# Mutating a nanobody against a YCII-related protein

The target is a YCII-related domain-containing protein from Bacteroidota.

Target sequence: MKKFIVIYHSTPEANKEMAAATPKQQAKGMDAWMKWGAKCGAQLVDMGAPLVGGLAVALDGTSKKSRKNVSGYSILQADSMDKAKKLLKGHPHLKANAGCTLEINEVMPMPTM

Starting nanobody, numbered sequentially along the chain: QVQLVESGGGLVQAGGSLRLSCAASRRTSSISIMAWFRQAPGKEREFVAKIEVKDGSTTYGDSVKGRFTISRDKGKNTVYLQMDSLKPEDTAVYYCAAFELYSRGYFGFGKAYWGQGTQVTVSS

The two are predicted to dock like this:
């Protein structure tokens, strides 16, 4: 099986709207993520976590606020990118707000003994 | 890491009852939801029931409302599914799940743990 990292993006506007969610809206969002987790089953290696405080770091060690809007991650496993992509169809993050997007990259396996 | 072990599955005649149990290998204060899902051959995994660990609130899938009851033993970190008035359509592998979720607007981030499943077969 191959591993894939899913990188979530959300604009500052999307984050503001989602932060204003009522308890009922929050519960509905958690339910959608739980159902997505069930769809993935064992193929969801790590549902992930929210990410904050992104920095772009230069060669000389200086840094500035990142403009990439990275807001979270998940880890999937699947036999191929095409199969991993099917798990992402209708993903709750994509449905949450127009400013919410995601991207997926295959984790390249490293040789061992 | 949390391991979930289901038990109580088996063969039962239509109209009968079964009680499933799911024990967690260790306690963790970070688990917010315990749930049951099921999967019949060739079908997607279907939500059955969940219980909120903090306040005991329960939610059921439409196909099992009024027939199934989820409950939790607060002392043992064990969740149960009482299944009454069983139908052949309830035949499936039943999975216990536990969720550590972060709430953030519409999001839930965190970890999901799954048991290996227990077979329930309802004969007509």
């Amino acid at each position: 099986m191959k591993k894939f990292i899913v990188i979530y993006h959300s604009t500052p506007e999307a984050n503001k709207e989602m932060a204003a969610a009522t308890p009922k809206q929050q519960a509905k969002g958690m339910d959608a993520w739980m159902k997505w987790g069930a769809k993935c089953g064992a193929q969801l290696v790590d549902m992930g976590a929210p990410l904050v405080g992104g920095l772009a770091v230069a060669l000389d060690g200086t840094s500035k606020k990142s403009r990439k809007n990275v807001s979270g991650y998940s880890i999937l496993q699947a036999d191929s990118m095409d199969k991993a992509k099917k798990l992402l169809k209708g993903h709750p993050h994509l449905k949450a707000n127009a400013g919410c997007t995601l991207e997926i990259n295959e984790v390249m396996p490293m040789p061992t003994m | 890491q949390v391991q979930l072990v289901e038990s109580g599955g088996g063969l039962v005649q239509a109209g009968g009852s079964l009680r499933l149990s799911c024990a967690a290998s260790r306690r963790t204060s970070s688990i917010s939801i315990m749930a049951w899902f099921r999967q019949a051959p060739g079908k997607e995994r279907e939500f059955v029931a969940k219980i909120e660990v903090k306040d005991g609130s329960t939610t059921y899938g439409d196909s099992v409302k009024g027939r199934f009851t989820i409950s939790r033993d607060k002392g043992k970190n064990t969740v149960y599914l009482q299944m009454d008035s069983l139908k052949p359509e309830d035949t499936a592998v039943y999975y216990c799940a536990a969720f550590e979720l972060y709430s953030r607007g519409y999001f839930g981030f965190g970890k999901a743990y799954w048991g290996q499943g227990t077979q329930v077969t309802v004969s007509s």

All structures and binding effects described here are inferred by computation, not measured.

## A112I

Q: Ala112, in the binder's CDR3 loop, only grazes target Met47. What does isoleucine do here?

A: The modelled interface improves, and this variant becomes the template, the design on which further mutations are made. Ile112 rests against target Gly37 and Met47, probably filling hydrophobic space that alanine cannot reach.

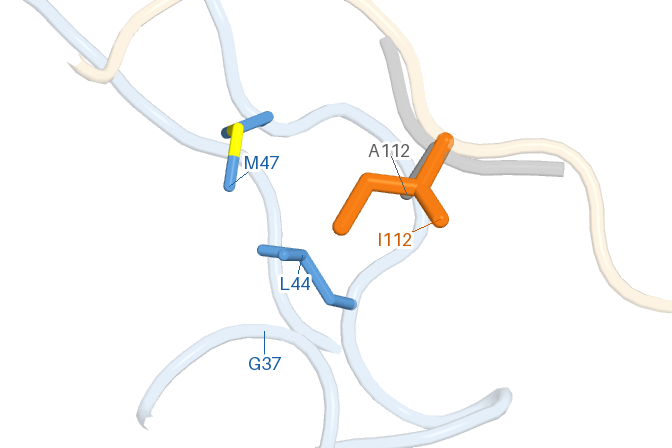
A112I beside target Gly37, Leu44 and Met47, with the old side chain gray, the new one orange and target residues blue. Only one of the repeated predictions is pictured each time, with dashes for its possible hydrogen bonds; the text follows the consensus of the predictions, so the two can differ.

## G108V

Q: Binder Gly108, also in CDR3, brushes target Met30, Trp33 and Met47. How does valine compare?

A: It ranks lower, so the template stands. Val108 packs against target Met30 and Trp33, but the binder shifts and its framework loses contacts with target Met34 and Ala38. The loop may need glycine's small size or backbone freedom.

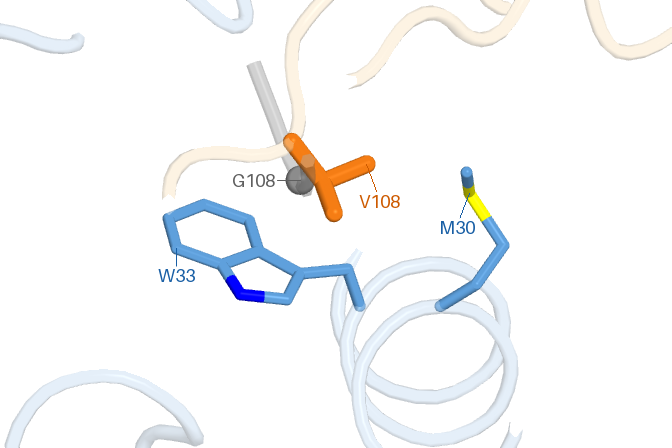
G108V beside target Met30 and Trp33.

## Y106G

Q: In CDR3, binder Tyr106 lies against target Pro50 and Val52. What follows when it becomes glycine?

A: A large predicted loss follows, and tyrosine stays. Gly106 only skims target Gly29 and Trp33, while binder Tyr102 parts from target Ala49. The ring may help position the surrounding loop.

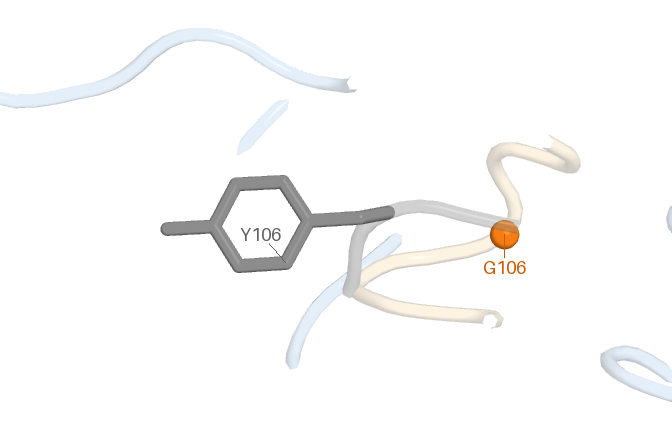
Y106G, with the old binder superimposed on the new pose.

## S32N and S103R

Q: Neither binder Ser32 in CDR1 nor Ser103 in CDR3 touches the target steadily in the template. What if they become asparagine and arginine, respectively?

A: The pair outperforms the template in silico, and both are carried forward. Asn32 makes no steady contact, whereas Arg103 leans on target Met30, and binder Tyr106 gains target Met18. Arginine's long hydrocarbon stem may suit methionine, but neither mutation is tested alone, so the credit cannot be assigned.

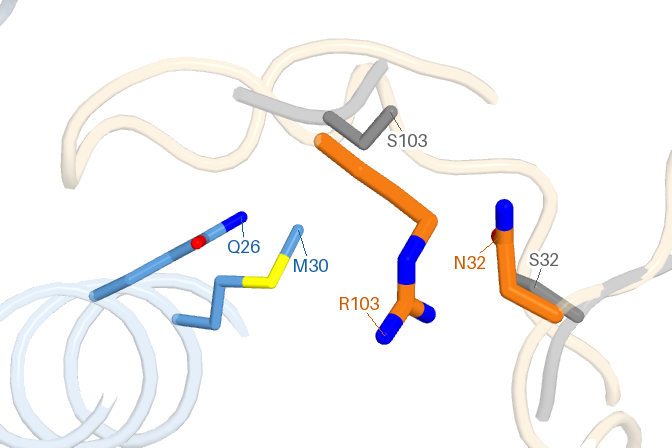
S103R and S32N, shown with target Gln26 and Met30.

## Y106G

Q: Binder Tyr106 now rests on target Met18. How does glycine fare in this setting?

A: The variant ranks far lower and is dropped. The Gly106 backbone forms a hydrogen bond to target Trp33, yet the binder moves. Its Tyr102 leaves target Ala49 and Pro50, and its Phe109 leaves target Tyr8, again suggesting that the ring supports its neighbours.

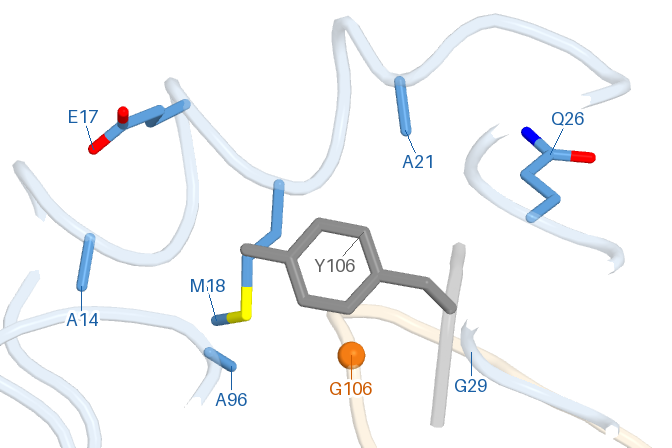
Y106G amid target residues including Met18, Ala21, Gln26 and Gly29.

## L101F

Q: Binder Leu101, in CDR3, contacts Met30 on a target helix. What is the effect of phenylalanine?

A: There is a predicted gain, and L101F joins the template. Phe101 keeps target Met30 and adds Trp33, Met34 and Met47, although binder Arg103 gives up its Met30 contact. Flexible methionine side chains pack well around aromatic rings, which probably makes this patch a good match.

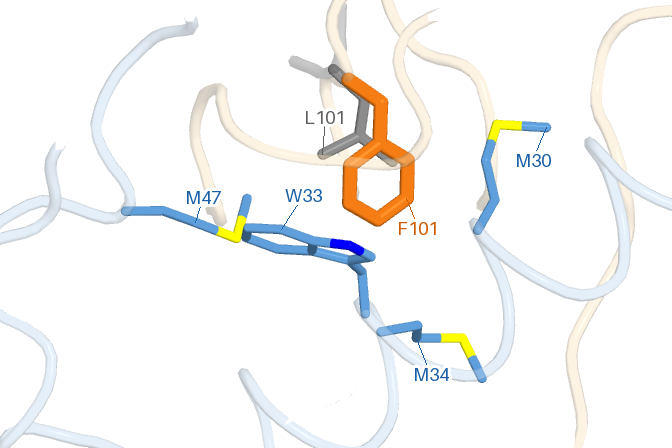
L101F among target Met30, Trp33, Met34 and Met47.

## Y102R

Q: Binder Tyr102 sits against Ala49 and Pro50 in a target loop. What happens with arginine?

A: The modelled interface deteriorates sharply, so tyrosine is retained. Arg102 reaches target Ala49 but not Pro50, and binder Phe101 loses target Trp33. A flexible, charged chain is probably a poor substitute for an aromatic face against proline.

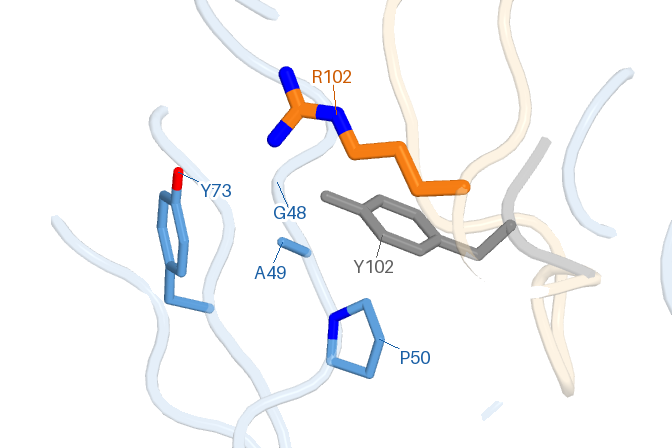
Y102R near target Gly48, Ala49, Pro50 and Tyr73.

## G108V

Q: With Phe101 in the binder, its Gly108 lightly touches target Trp33. What does valine do now?

A: By the model, this variant is much less likely to bind, and it is set aside. Val108 again meets target Met30 and Trp33 as the pose changes, while binder Tyr102 loses target Ala49 and Pro50. The local packing seems to cost the loop its wider fit.

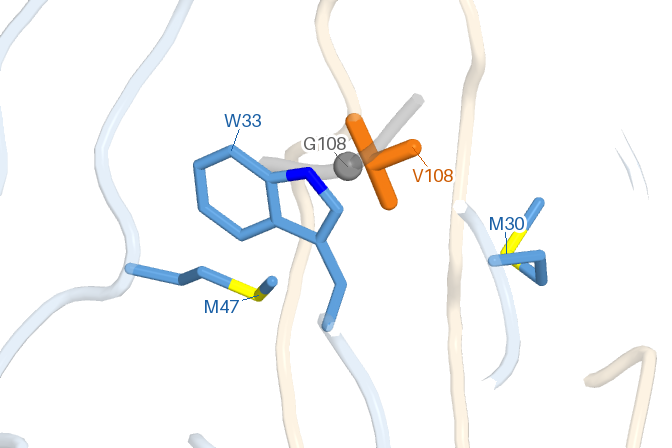
G108V with target Met30, Trp33 and Met47.

## F109N

Q: Binder Phe109, in CDR3, nestles among target Tyr8, Trp33, Gly48, Ala49, Pro50 and Gly72. How does asparagine perform there?

A: It underperforms in silico and is not kept. Asn109 hydrogen-bonds to the backbone of target Met47 and Tyr73 but no longer reaches Tyr8 or Gly72. These polar bonds apparently do not repay the loss of a buried ring.

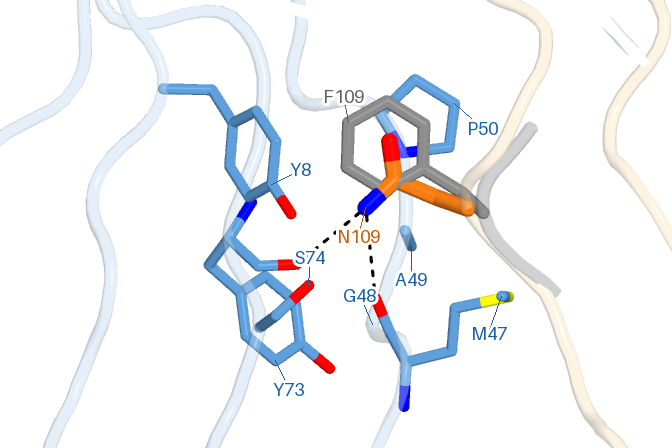
F109N among target residues including Tyr8, Met47, Pro50 and Tyr73.

## G108T

Q: Binder Gly108 makes only glancing contact with target Trp33. What if it becomes threonine, which is shaped like valine but polar?

A: The predicted loss is large, and glycine remains. Thr108 adds no real packing, while binder Phe109 loses target Gly48 and binder Ile33 loses target Met34. Threonine and valine both branch close to the backbone, so shape is a likelier problem than polarity.

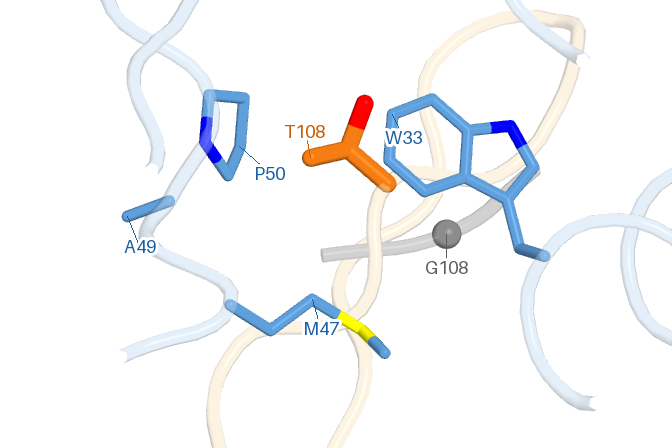
G108T near target Trp33, Met47, Ala49 and Pro50.

## F109I

Q: The ring of binder Phe109 touches target Tyr8, Trp33, Gly72 and the Gly48 to Pro50 stretch. What comes of substituting isoleucine, another hydrophobic residue?

A: This variant ranks far below the template, which is unchanged. Ile109 keeps most of those contacts, trading target Gly72 for Met47. However, binder Gly110 loses its backbone hydrogen bond with target Gly48, and binder Phe101 loses target Trp33 and Met47. Hydrophobicity without the ring's flat shape appears insufficient.

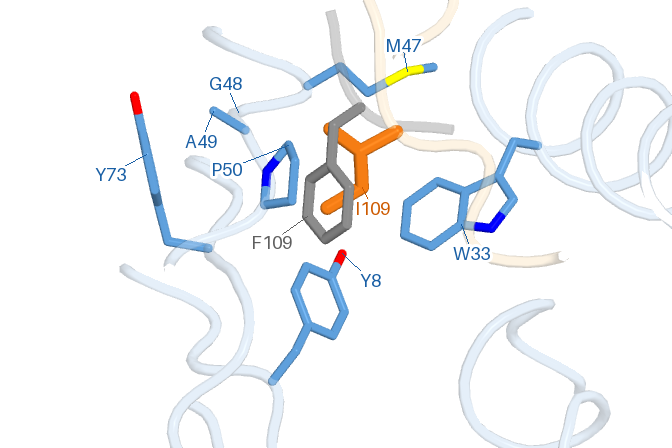
F109I among target residues including Tyr8, Trp33, Met47 and Gly48.

## G56D and G108V

Q: Binder Gly56, in CDR2, has no steady target contact, and Gly108 just brushes target Trp33. What do aspartate at 56 and valine at 108 do together?

A: They underperform heavily in silico, and neither is adopted. Asp56 finds no steady partner. Val108 presses on target Met30 and Trp33, the binder shifts, and its Tyr102 comes off target Ala49 and Pro50. This resembles G108V alone, leaving the effect of G56D unclear.

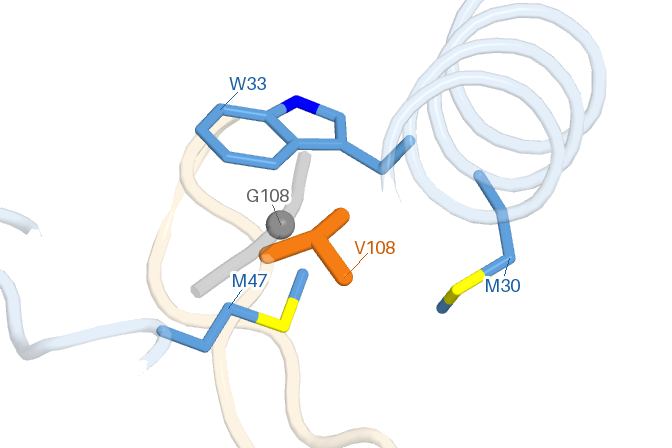
G108V next to target Met30, Trp33 and Met47.

## F109V

Q: Binder Phe109 spans a target pocket from Trp33 and the Gly48 to Pro50 loop to the strand residues Tyr8 and Gly72. How does the smaller valine fare?

A: The modelled interface deteriorates, so phenylalanine stays. Val109 holds all these contacts except target Gly72, and binder Phe107 moves from target Gln26 to Tyr8 and Trp33. Valine probably underfills the pocket. Its loss is milder than isoleucine's, perhaps because the neighbouring backbone hydrogen bond survives.

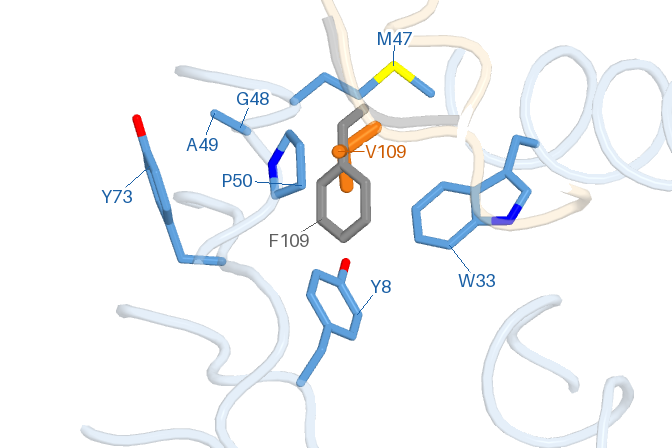
F109V among target residues including Tyr8, Trp33, Gly48 and Pro50.

## R104F and G108V

Q: Binder Arg104 has no stable target partner in the template, and Gly108 skims target Trp33. What results from phenylalanine at 104 with valine at 108?

A: The result is a large predicted loss, and both are discarded. Phe104 lies on target Pro50 and Val52, and Val108 on target Met30 and Trp33. As with G108V alone, the pose changes and binder Tyr102 loses target Ala49 and Pro50. Whatever Phe104 contributes, it does not rescue the variant.

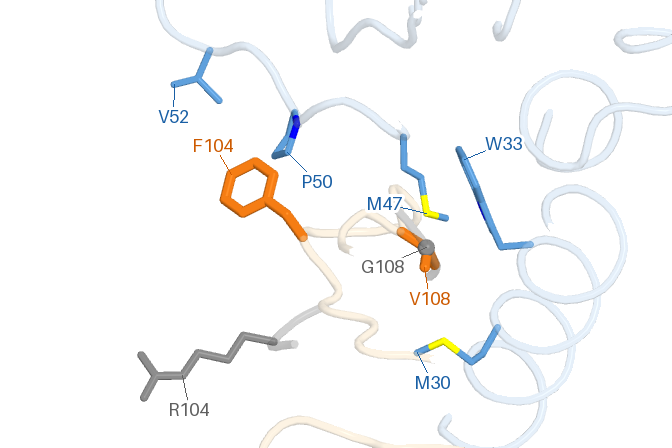
R104F and G108V with target Met30, Trp33, Met47, Pro50 and Val52, the old binder superimposed on the new pose.

## Y106G and G108V

Q: Binder Tyr106 contacts target Pro50 in this template, while binder Gly108 grazes target Trp33. What if 106 becomes glycine and 108 valine?

A: The combination ranks lower, and the template stands. Gly106 scarcely reaches target Met18 and Trp33, while Val108 meets target Met30, Trp33 and Met47. The binder repositions, again taking its Tyr102 off target Ala49 and Pro50. The contacts do not explain why this loss is milder than the latest result for either mutation alone.

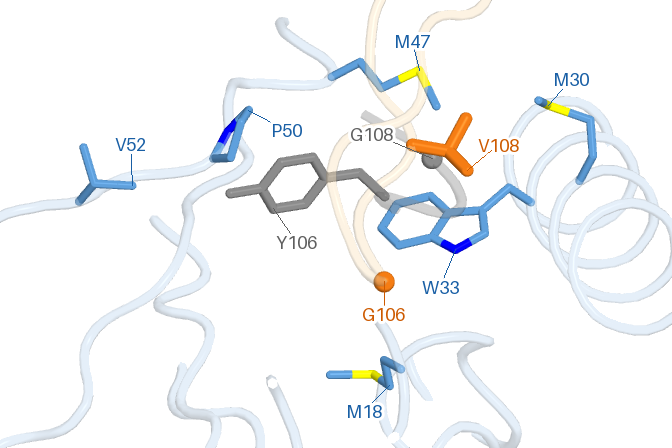
G108V and Y106G with target Met18, Met30, Trp33, Met47, Pro50 and Val52.

## G110V

Q: Binder Gly110 shares a backbone-to-backbone hydrogen bond with target Gly48. What does a valine side chain change?

A: It makes the design far less likely to bind, by the model, and is not retained. Val110 contacts target Trp33, but the hydrogen bond is gone and binder Phe101 loses target Trp33 and Met34. Glycine probably lets the backbones approach closely enough to pair.

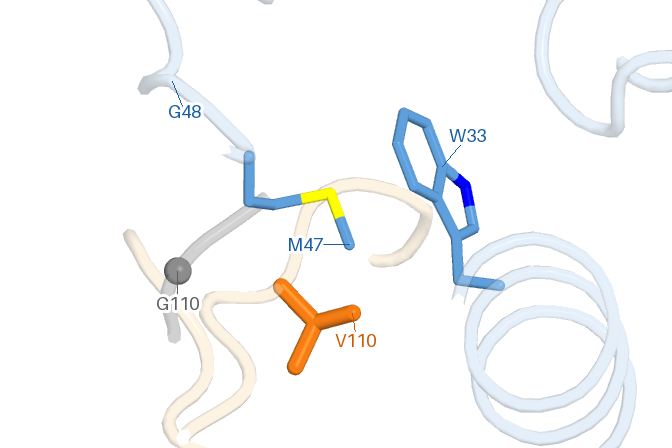
G110V beside target Trp33, Met47 and Gly48.

## G105R and F109Q

Q: Binder Gly105 lightly touches target Met18 and Gln26, and binder Phe109 occupies the pocket by target Tyr8, Trp33 and Gly72. How do arginine at 105 and glutamine at 109 perform?

A: Together they rank far lower, and neither is kept. Arg105 reaches target Ala19. Gln109 hydrogen-bonds to the backbone of target Ala49 and Tyr73 but gives up Tyr8 and Gly72. The likeness to F109N suggests that the missing ring matters, though G105R may share the blame.

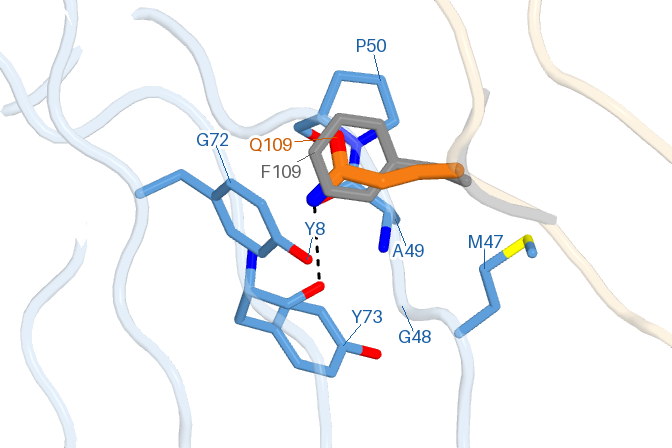
F109Q among target residues including Tyr8, Ala49, Gly72 and Tyr73.

## K111P

Q: Binder Lys111, in CDR3, has only marginal contact with target Met47. What is the effect of proline?

A: The modelled interface deteriorates greatly, so lysine stays. Pro111 makes no steady contact, binder Ile112 loses target Gly37, and binder Ile33 loses target Met34. Proline's constrained backbone may distort the segment between binder Gly110 and Ile112.

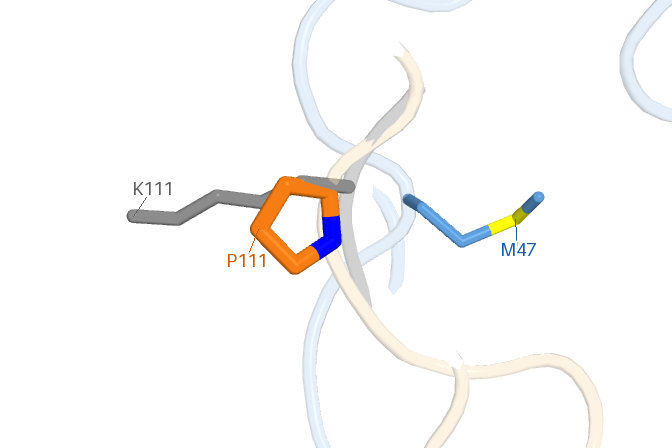
K111P near target Met47.

## The resulting design

The best design carries S32N, L101F, S103R and A112I. It ranks far higher than the starting nanobody, and its interface is predicted with confidence.

Final sequence: QVQLVESGGGLVQAGGSLRLSCAASRRTSSINIMAWFRQAPGKEREFVAKIEVKDGSTTYGDSVKGRFTISRDKGKNTVYLQMDSLKPEDTAVYYCAAFEFYRRGYFGFGKIYWGQGTQVTVSS

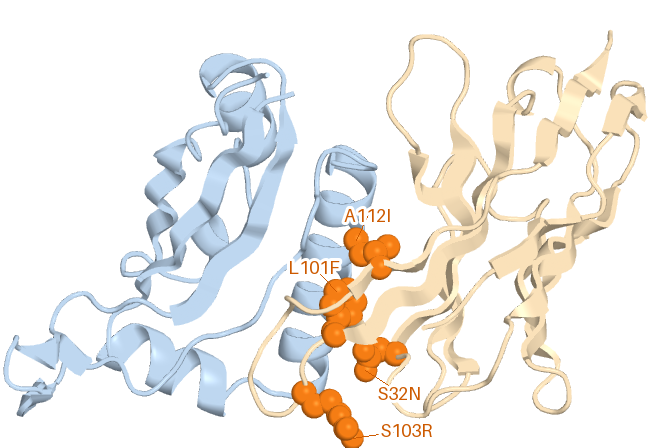
The whole final complex, with the target pale blue, the binder pale orange and side chains that differ from the start as orange spheres.

## What this target wants from a binder

The predictions favor a hydrophobic, aromatic CDR3. Binder Phe109 fills the pocket formed by target Tyr8, Trp33, Gly48 to Pro50 and Gly72. Binder Phe101 covers target Trp33 and the nearby methionines, and binder Ile112 extends the packing to target Gly37 and Met47. Tyrosines are favored at binder positions 102 and 106, both beside target Pro50.

Several binder residues that are never varied complete the modelled interface. Phe107 meets target Ala21, Gln26 and Gly29, and Lys50 forms a salt bridge with target Asp31. Binder Ile33, Phe37, Phe47, Phe99 and Trp114 together cover target Met34 and Ala38.

The predictions also favor glycine at binder positions 108 and 110, probably to preserve the loop's fit and its backbone hydrogen bond with target Gly48. They disfavor branched residues at those sites, proline at 111, and loss of the rings at 102, 106 or 109. Added bulk appears to help where it fills available space while leaving the rest of CDR3 seated.